# Substitutions in an antibody Fv designed against UPF0235 protein A3F66_03150

The starting design is an antibody Fv that sits across a helix and the neighbouring strands and loops of UPF0235 protein A3F66_03150, from candidate division TM6 bacterium RIFCSPHIGHO2_12_FULL_32_22. Nothing here is measured: all structures and outcomes are computational predictions.

Target sequence: MPIILDIKVFPNSGKQEFKIDNDQLKCYLKSSPEKGKANQELIKMLSKQLNLGQFNFSILSGMTTRLKKVRVNTDLSLDEVLKRLNGAL

Starting design: VH: QVQLVQSGAEVKKTGSSVKVSCKASGYTFTDYAMHWVRQAPGQALEWMGHFFTSFGSAKYNDKFKGRVTLTVDRSMSTAYMELSSLRSEDTAMYYCKTERSKGDYWGQGTMVTVSS VL: DIVMTQSPDSLAVSLGERATINCKSSQSLYNSIVGEYVLTWYQQKPGQPPKLLIYWASKRASGVPDRFSGSGSGTDFTLTISSLQAEDVAVYYCQNNNYRSYTFGQGTKVEIK

This is the structural model for those sequences.
């Protein structure tokens, strides 16, 4: 069953990093927010960190905002997903 | 299909240690954390700790942190739980379990009996 | 640590009737990364390991009959068996299942009246 993640995205940040801070999952990425560039980079970053093909990800809401809901098609537990993204668990 | 097969029952004396094994099959061992849960006869379930096989690190319930050691052998797809300084109240069924997003899988349990 | 308290400790229900089990946590179980309450329900029959029924407070695990449902939010959660069957005689446990804590309730024994 897919996991739906609430991710706060920070475009134009000069880095590529996931961080859990104040019980929020944050994603710092390099692309500008325009015309889906940040969304494409977010999916590439998720794909790399979770070792899942890009087809396993879709943005359900927040296409034009910083707060995004992302569907992840995976059998991984929530704990494993968060551990892979941040490592701080 | 996922299967977790645990080592056989143990009878131990107080003050000794026990090491329970849990051999996993039917999935990629490094994709899922392995949890250990125990249940004394007629009592509630009690979480002991888990091992993140992807990272090689463990987290323990504070009640056990001085006495429980969790390890894995990735080449054998096997997890281990060692409980030291055994007491009579450690008499329980010990389970390994793994967790997936939509379900979990449990070993059959290992009865550990501690007597003086 | 988050303390999980179930009520009642035991429950006798006639076949075909509704069984209701309550679970209260000492702290909110809300996880803002998934927007869900990370509360799990288990069924345990004698001589068997526990079986997952409900995860994230209300989501039914694969193969679980639809007579089992979970509800609740914050610190107050409920497992409901809408029409009790003979095979539902078991002990039921709630569990806090967030990435920081994994504590179980004390269990609720369900019997046929």
């Amino acid at each position: 069953m897919p996991i739906i993640l609430d991710i706060k995205v920070f475009p134009n940040s000069g880095k590529q990093e996931f961080k859990i801070d104040n019980d929020q999952l944050k994603c710092y990425l390099k692309s500008s927010p325009e015309k889906g560039k940040a969304n494409q980079e977010l999916i590439k970053m998720l794909s790399k960190q979770l070792n899942l093909g890009q087809f396993n990800f879709s943005i359900l809401s927040g296409m034009t905002t910083r707060l995004k809901k992302v569907r992840v098609n995976t059998d991984l537990s929530l704990d494993e997903v968060l551990k892979r993204l941040n490592g701080a668990l | 299909q996922v299967q977790l097969v645990q080592s056989g029952a143990e009878v131990k004396k107080t003050g000794s240690s026990v090491k329970v094994s849990c051999k996993a099959s039917g999935y990629t061992f490094t994709d899922y954390a392995m949890h250990w849960v125990r249940q004394a006869p007629g009592q509630a379930l009690e979480w002991m700790g888990h091992f993140f096989t992807s990272f090689g690190s463990a987290k323990y319930n504070d009640k056990f942190k001085g006495r429980v050691t969790l390890t894995v052998d990735r080449s054998m797809s096997t997890a281990y739980m060692e409980l030291s300084s055994l007491r009579s109240e450690d008499t329980a069924m010990y389970y390994c379990k793994t967790e997936r997003s939509k379900g979990d899988y449990w070993g059959q349990g290992t009865m550990v009996t501690v007597s003086s | 640590d988050i303390v999980m308290t179930q009520s009642p400790d035991s429950l006798a229900v006639s076949l075909g009737e509704r069984a209701t089990i309550n679970c209260k946590s000492s702290q909110s179980l809300y996880n803002s990364i998934v927007g869900e309450y990370v509360l799990t329900w288990y069924q345990q029959k004698p001589g068997q390991p526990p079986k997952l029924l409900i995860y994230w407070a209300s989501k039914r695990a694969s193969g679980v009959p639809d007579r089992f449902s979970g509800s609740g939010s914050g610190t107050d959660f409920t497992l409901t068996i809408s029409s009790l069957q003979a095979e539902d005689v078991a002990v039921y446990y709630c569990q806090n299942n967030n990435y920081r804590s994994y504590t179980f309730g004390q269990g609720t024994k369900v019997e046929i009246k």

Binder residues are marked HC (heavy chain) or LC (light chain) and numbered sequentially along each chain, not by an antibody scheme.

CDR-H1 and CDR-H2 meet the helix around target E80, K83 and R84, while CDR-H3 lies against the loop holding target D75. CDR-L1 reaches the strands, setting LC I33 against target I20, Q24, L25 and L82. In CDR-L3, LC R100 forms a salt bridge with target D23. Each trial is built on, and compared with, the best design so far, called the parent.

## Trial 1: LC Y55D

The framework residue LC Y55 rests against target M1. Aspartate here is predicted to destabilize the complex severely, and no reliable binding pose emerges. A short, charged side chain is probably a poor replacement for an aromatic ring beside methionine.

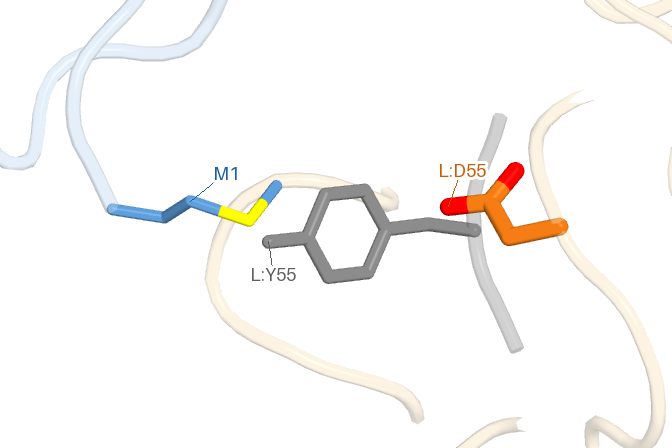
LC Y55D beside target M1, with the old side chain in gray, the new one in orange and the target in blue. Here and below, any dashes link polar atoms that lie close in one sampled model; some don't hold up in repeat predictions, and the text doesn't count them.

## Trial 2: LC Y102R

In CDR-L3, LC Y102 lies against target D79 and hydrogen-bonds to it. The arginine variant matches the parent in silico and is not kept. It forms a salt bridge with target D79, apparently trading one polar contact for another of similar value.

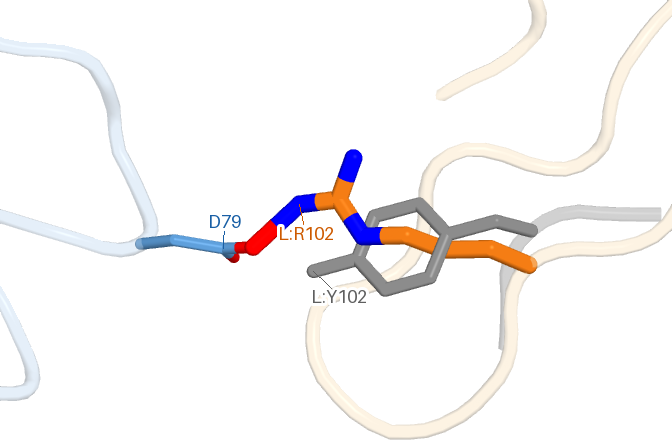
LC Y102R with target D79.

## Trial 3: HC D31E, HC A33Y and LC W56V

In CDR-H1, HC D31 forms a salt bridge with target R84, and HC A33 grazes target E80. LC W56, in CDR-L2, covers target I3 and L78. The variant badly underperforms in silico and cannot be placed with confidence. Crowding by tyrosine or loss of tryptophan's broad surface could be responsible, but no substitution is isolated.

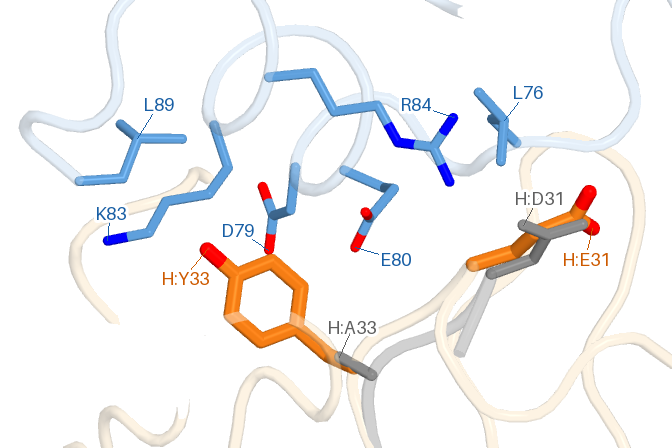
HC D31E and HC A33Y laid onto the parent's pose, near target D79, E80, K83 and R84.

## Trial 4: HC T30N

HC T30, in CDR-H1, only brushes target E80 and R84. Asparagine is predicted to stabilize the complex, and this variant becomes the parent. HC N30 makes no lasting target contact, although HC Y32 gains a hydrogen bond to target D75. Meanwhile HC D31 loses its salt bridge, HC E99 its packing with target S77, and LC Y55 its packing with target M1. These contacts do not readily explain the gain.

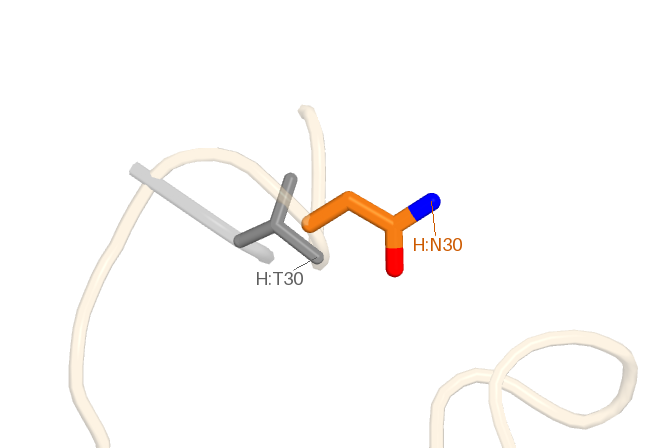
HC T30N, with no target residue near enough to draw.

## Trial 5: HC E99Q, LC I33T and LC Y102W

HC E99, in CDR-H3, sits near the like charge of target D79, the hydrogen-bond partner of LC Y102. LC I33 occupies its largely hydrophobic patch and shares a backbone hydrogen bond with target D6. Together, the substitutions are predicted to destabilize the complex greatly, leaving no dependable pose. Any relief of charge repulsion seems outweighed, perhaps by the polar threonine or bulky tryptophan.

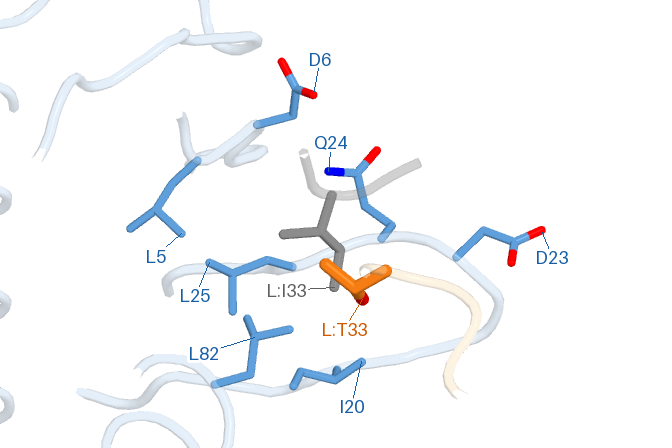
LC I33T among target D6, I20, Q24, L25 and L82.

## Trial 6: LC I33K

Lysine replaces the isoleucine that nestles against target I20, Q24, L25 and L82. In silico, this variant underperforms by a wide margin, with no convincing pose. The likely cost is burying a long, charged side chain among mostly nonpolar ones.

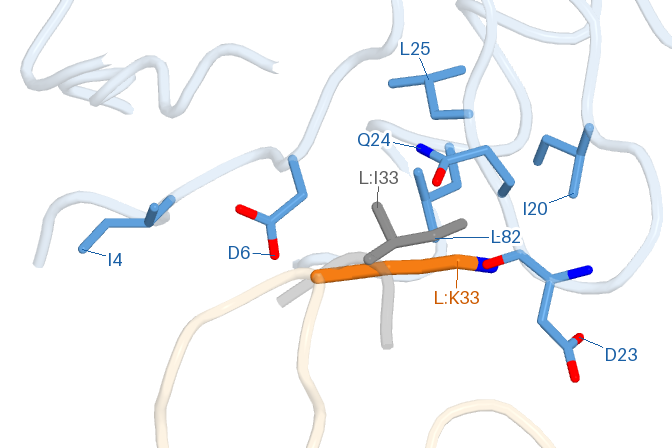
LC I33K with target D6, I20, Q24, L25 and L82.

## Trial 7: HC F52Y, LC I33V and LC V34I

HC F52, in CDR-H2, leans on target E80 and K83. LC I33 fills the patch around target L25, and LC V34 touches target L78. The combination is predicted to destabilize the complex sharply, and its pose is uncertain. All three changes are conservative, which suggests that at least one site demands a close fit.

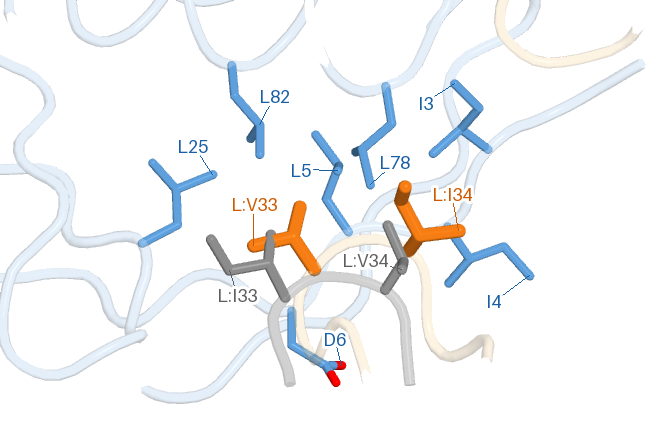
LC I33V and LC V34I laid onto the parent's pose, near target D6, L25, L78 and L82.

## Trial 8: HC S101M, LC S32D and LC N98K

HC S101, in CDR-H3, rests on target D75, and their backbones hydrogen-bond. LC S32, in CDR-L1, hydrogen-bonds to the backbone of target D23, while LC N98, in CDR-L3, has no consistent target partner. The variant heavily underperforms in silico and yields no trustworthy pose. Repulsion between the new aspartate and target D23 is one possible cause.

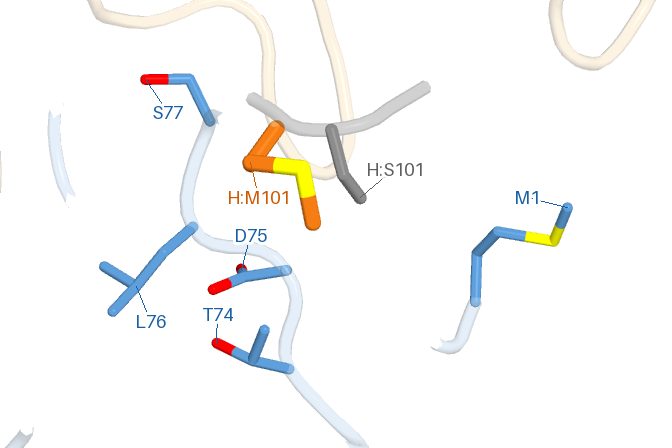
HC S101M laid onto the parent's pose, beside target M1 and T74 to S77.

## Trial 9: HC S101I

Isoleucine replaces the serine lying against target D75. Predicted stability is about unchanged, so the parent stays. HC I101 keeps the packing and backbone bond with target D75 and also reaches target I3. HC E99 regains contact with target S77, and HC R100 forms a salt bridge with target D75, yet the added contacts bring no clear benefit.

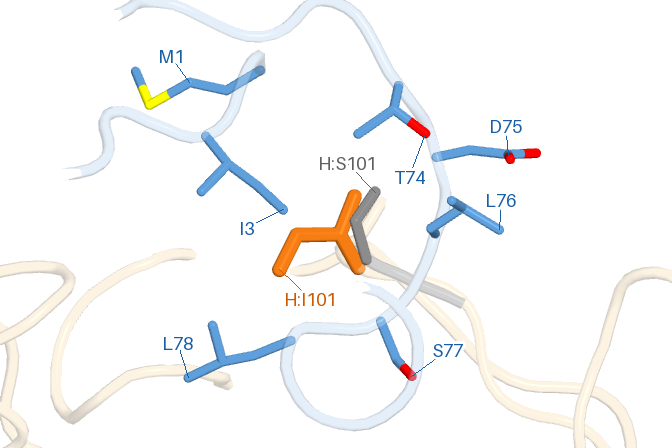
HC S101I with target M1, I3 and T74 to L78.

## Trial 10: HC R100P, LC S32K and LC Y102F

In the parent, HC R100 of CDR-H3 only skims target D75 and S77. LC S32 hydrogen-bonds to the backbone of target D23, and LC Y102 to target D79. This set is predicted to destabilize the complex substantially. LC F102 still meets target D79, but LC K32 makes only glancing contacts and HC P100 no persistent ones. HC S101 loses its backbone bond to target D75, and HC K102 its packing with target M1. Proline may distort CDR-H3, though its effect is not isolated.

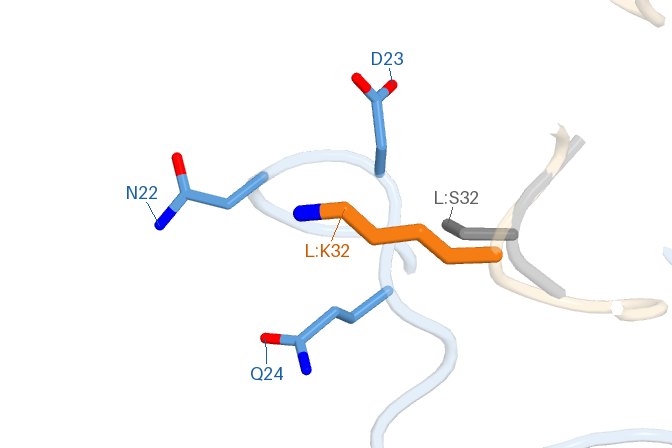
LC S32K beside target N22, D23 and Q24.

## Trial 11: HC H35K, LC I33L and LC N97K

HC H35 (CDR-H1) and LC N97 (CDR-L3) scarcely reach target D79, while LC I33 sits in its hydrophobic patch. The variant underperforms in silico. HC K35 gains a salt bridge to target D79, LC K97 remains marginal, and leucine keeps isoleucine's contacts. However, packing is lost between HC F52 and target E80, and between LC Y99 and target L82. The lysines may be hard to accommodate, but leucine could also contribute.

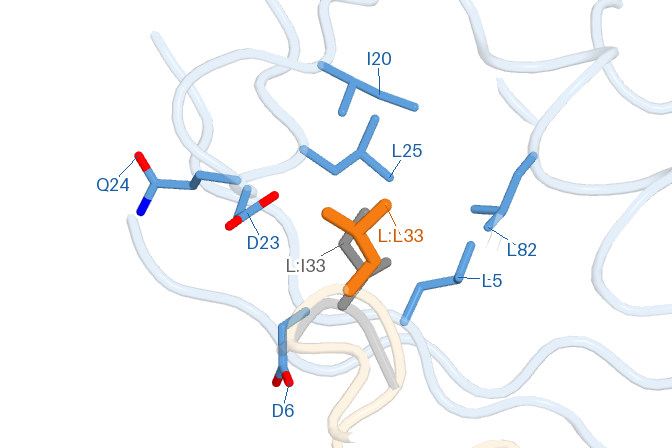
LC I33L among target D6, I20, Q24, L25 and L82.

## Trial 12: HC R100D

Aspartate replaces the arginine that lightly touches target D75 and S77. The charge reversal is predicted to destabilize the complex severely, and no credible pose remains. Repulsion from target D75 is plausible. Since the proline-containing variant also fares poorly, arginine may additionally support the loop's shape.

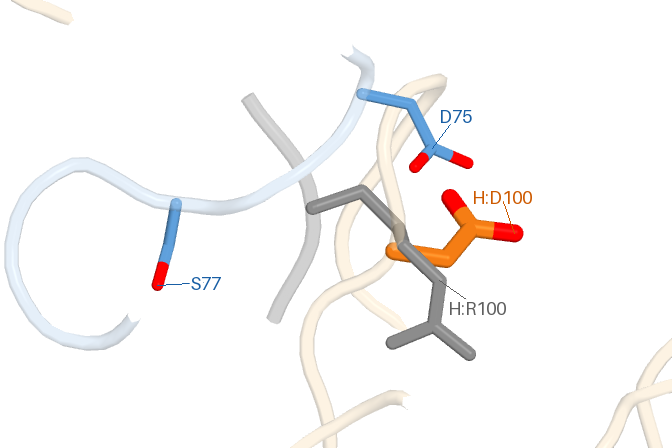
HC R100D laid onto the parent's pose, near target D75 and S77.

## Trial 13: LC I33V

This substitution shortens the side chain that contacts target I20, Q24, L25 and L82. In silico, valine underperforms the parent. It retains the backbone bond to target D6 and the packing with target L25 and L82, but no longer reaches target I20 or Q24. The patch appears to need enough bulk as well as nonpolar character.

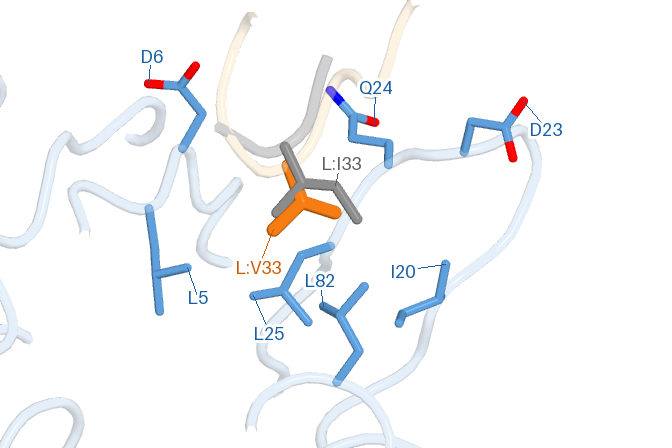
LC I33V with target D6, I20, Q24, L25 and L82.

## Trial 14: LC G35S

LC G35, in CDR-L1, has no regular contact with the target. The serine variant outperforms in silico and becomes the parent. LC S35 hydrogen-bonds to target D6, probably reinforcing the loop's hold on a residue whose backbone already pairs with LC I33.

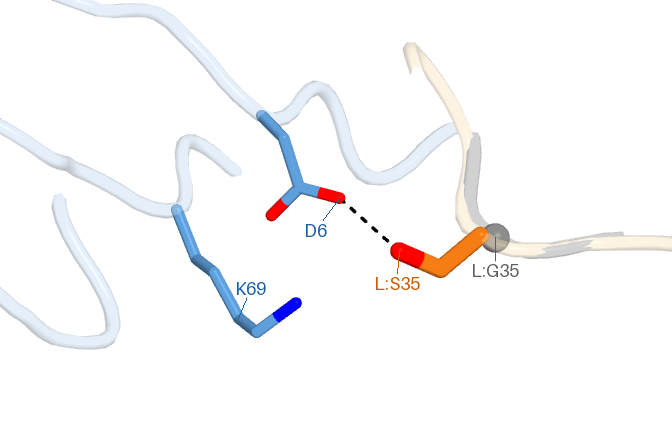
LC G35S near target D6 and K69.

## Trial 15: LC Y102F

Phenylalanine removes the hydroxyl from LC Y102, which touches and hydrogen-bonds to target D79. The result is level with the parent in silico and is not carried forward. The ring now only grazes target D79, suggesting that the hydrogen bond adds little net stability in the model.

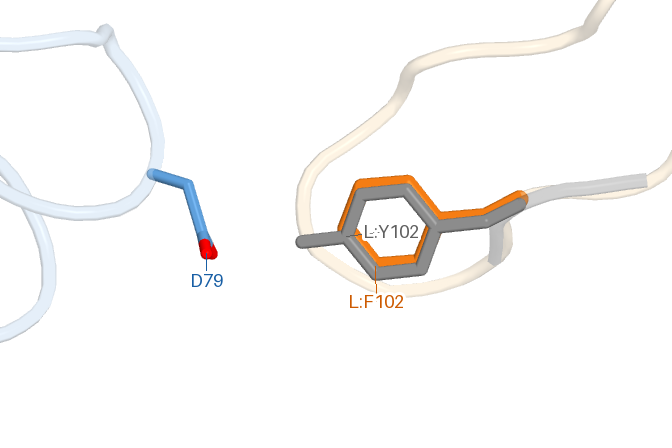
LC Y102F beside target D79.

## Trial 16: HC Y32H, HC S54Y and LC Y102R

HC Y32, in CDR-H1, lies on target D75 and L76 and hydrogen-bonds to the former. HC S54, in CDR-H2, hydrogen-bonds to target E80, and LC Y102 to target D79. The combination is predicted to stabilize the complex, and all three substitutions enter the parent.

HC H32 retains contact with target L76, HC Y54 lies against target R84, and LC R102 forms a salt bridge with target D79. Elsewhere, HC S101 gains a hydrogen bond to the backbone of target T74, and HC F55 leaves target G87. Aromatic rings pair well with arginine, which may help. LC Y102R alone is neutral in trial 2, so the gain probably involves the HC changes or the combination.

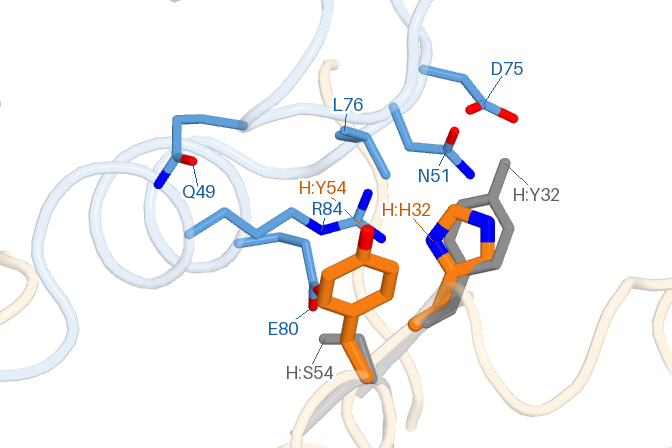
HC Y32H and HC S54Y with target D75, L76, E80 and R84.

## Trial 17: HC F52W, HC S101I and LC K59N

HC F52 contacts target E80 and K83. HC S101 touches target I3 and D75 and hydrogen-bonds to the backbones of target T74 and D75. LC K59, in CDR-L2, has no stable target partner. Predicted stability hardly moves, and the parent is retained. HC W52 adds contact with target D79, HC I101 meets target I3 and L78 but loses both hydrogen bonds, and LC N59 stays unengaged. New packing may simply offset the lost bonds.

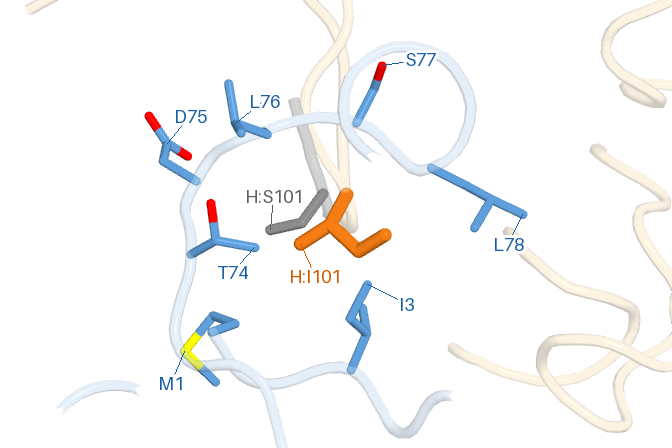
HC S101I beside target I3, T74, D75 and L78.

## Final design

The best design is that of trial 16, carrying HC T30N, HC Y32H, HC S54Y, LC G35S and LC Y102R. It far outperforms the starting design in silico, and its interface is confidently predicted.

Final sequence: VH: QVQLVQSGAEVKKTGSSVKVSCKASGYTFNDHAMHWVRQAPGQALEWMGHFFTYFGSAKYNDKFKGRVTLTVDRSMSTAYMELSSLRSEDTAMYYCKTERSKGDYWGQGTMVTVSS VL: DIVMTQSPDSLAVSLGERATINCKSSQSLYNSIVSEYVLTWYQQKPGQPPKLLIYWASKRASGVPDRFSGSGSGTDFTLTISSLQAEDVAVYYCQNNNYRSRTFGQGTKVEIK

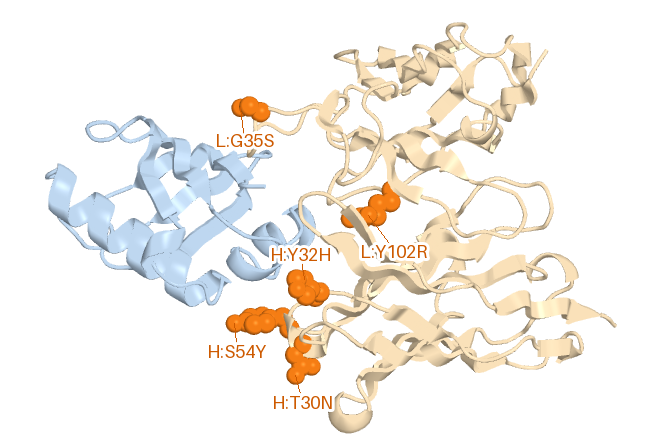
The whole final complex, with the target in pale blue, the binder in pale orange and side chains that differ from the start as orange spheres.

## What this target wants from a binder

The predictions favor a CDR-L1 that combines nonpolar packing with hydrogen bonds. LC I33 fills the patch formed by target I20, Q24, L25 and L82, flanked by LC S32 and LC S35, which bond to target D23 and D6 respectively. LC V34, LC W56 and LC Y99 extend the hydrophobic contact, though none is tested alone.

Along the helix, the favored design places aromatic HC F52, HC Y54 and HC F55 against target E80, K83 and R84. Asparagine is preferred to threonine at HC position 30, for unclear reasons. Arginines face the acidic residues: HC R100 at target D75, LC R100 at target D23 and LC R102 at target D79. LC position 102 is tolerant, with tyrosine, phenylalanine and arginine faring alike when changed alone, and HC position 101 accepts serine or isoleucine.

The predictions argue against a charged or smaller side chain at LC position 33, and against aspartate in place of HC R100 or LC Y55. They also give no reason to add contacts for their own sake, since extra packing or another salt bridge often leaves the modelled complex no more stable.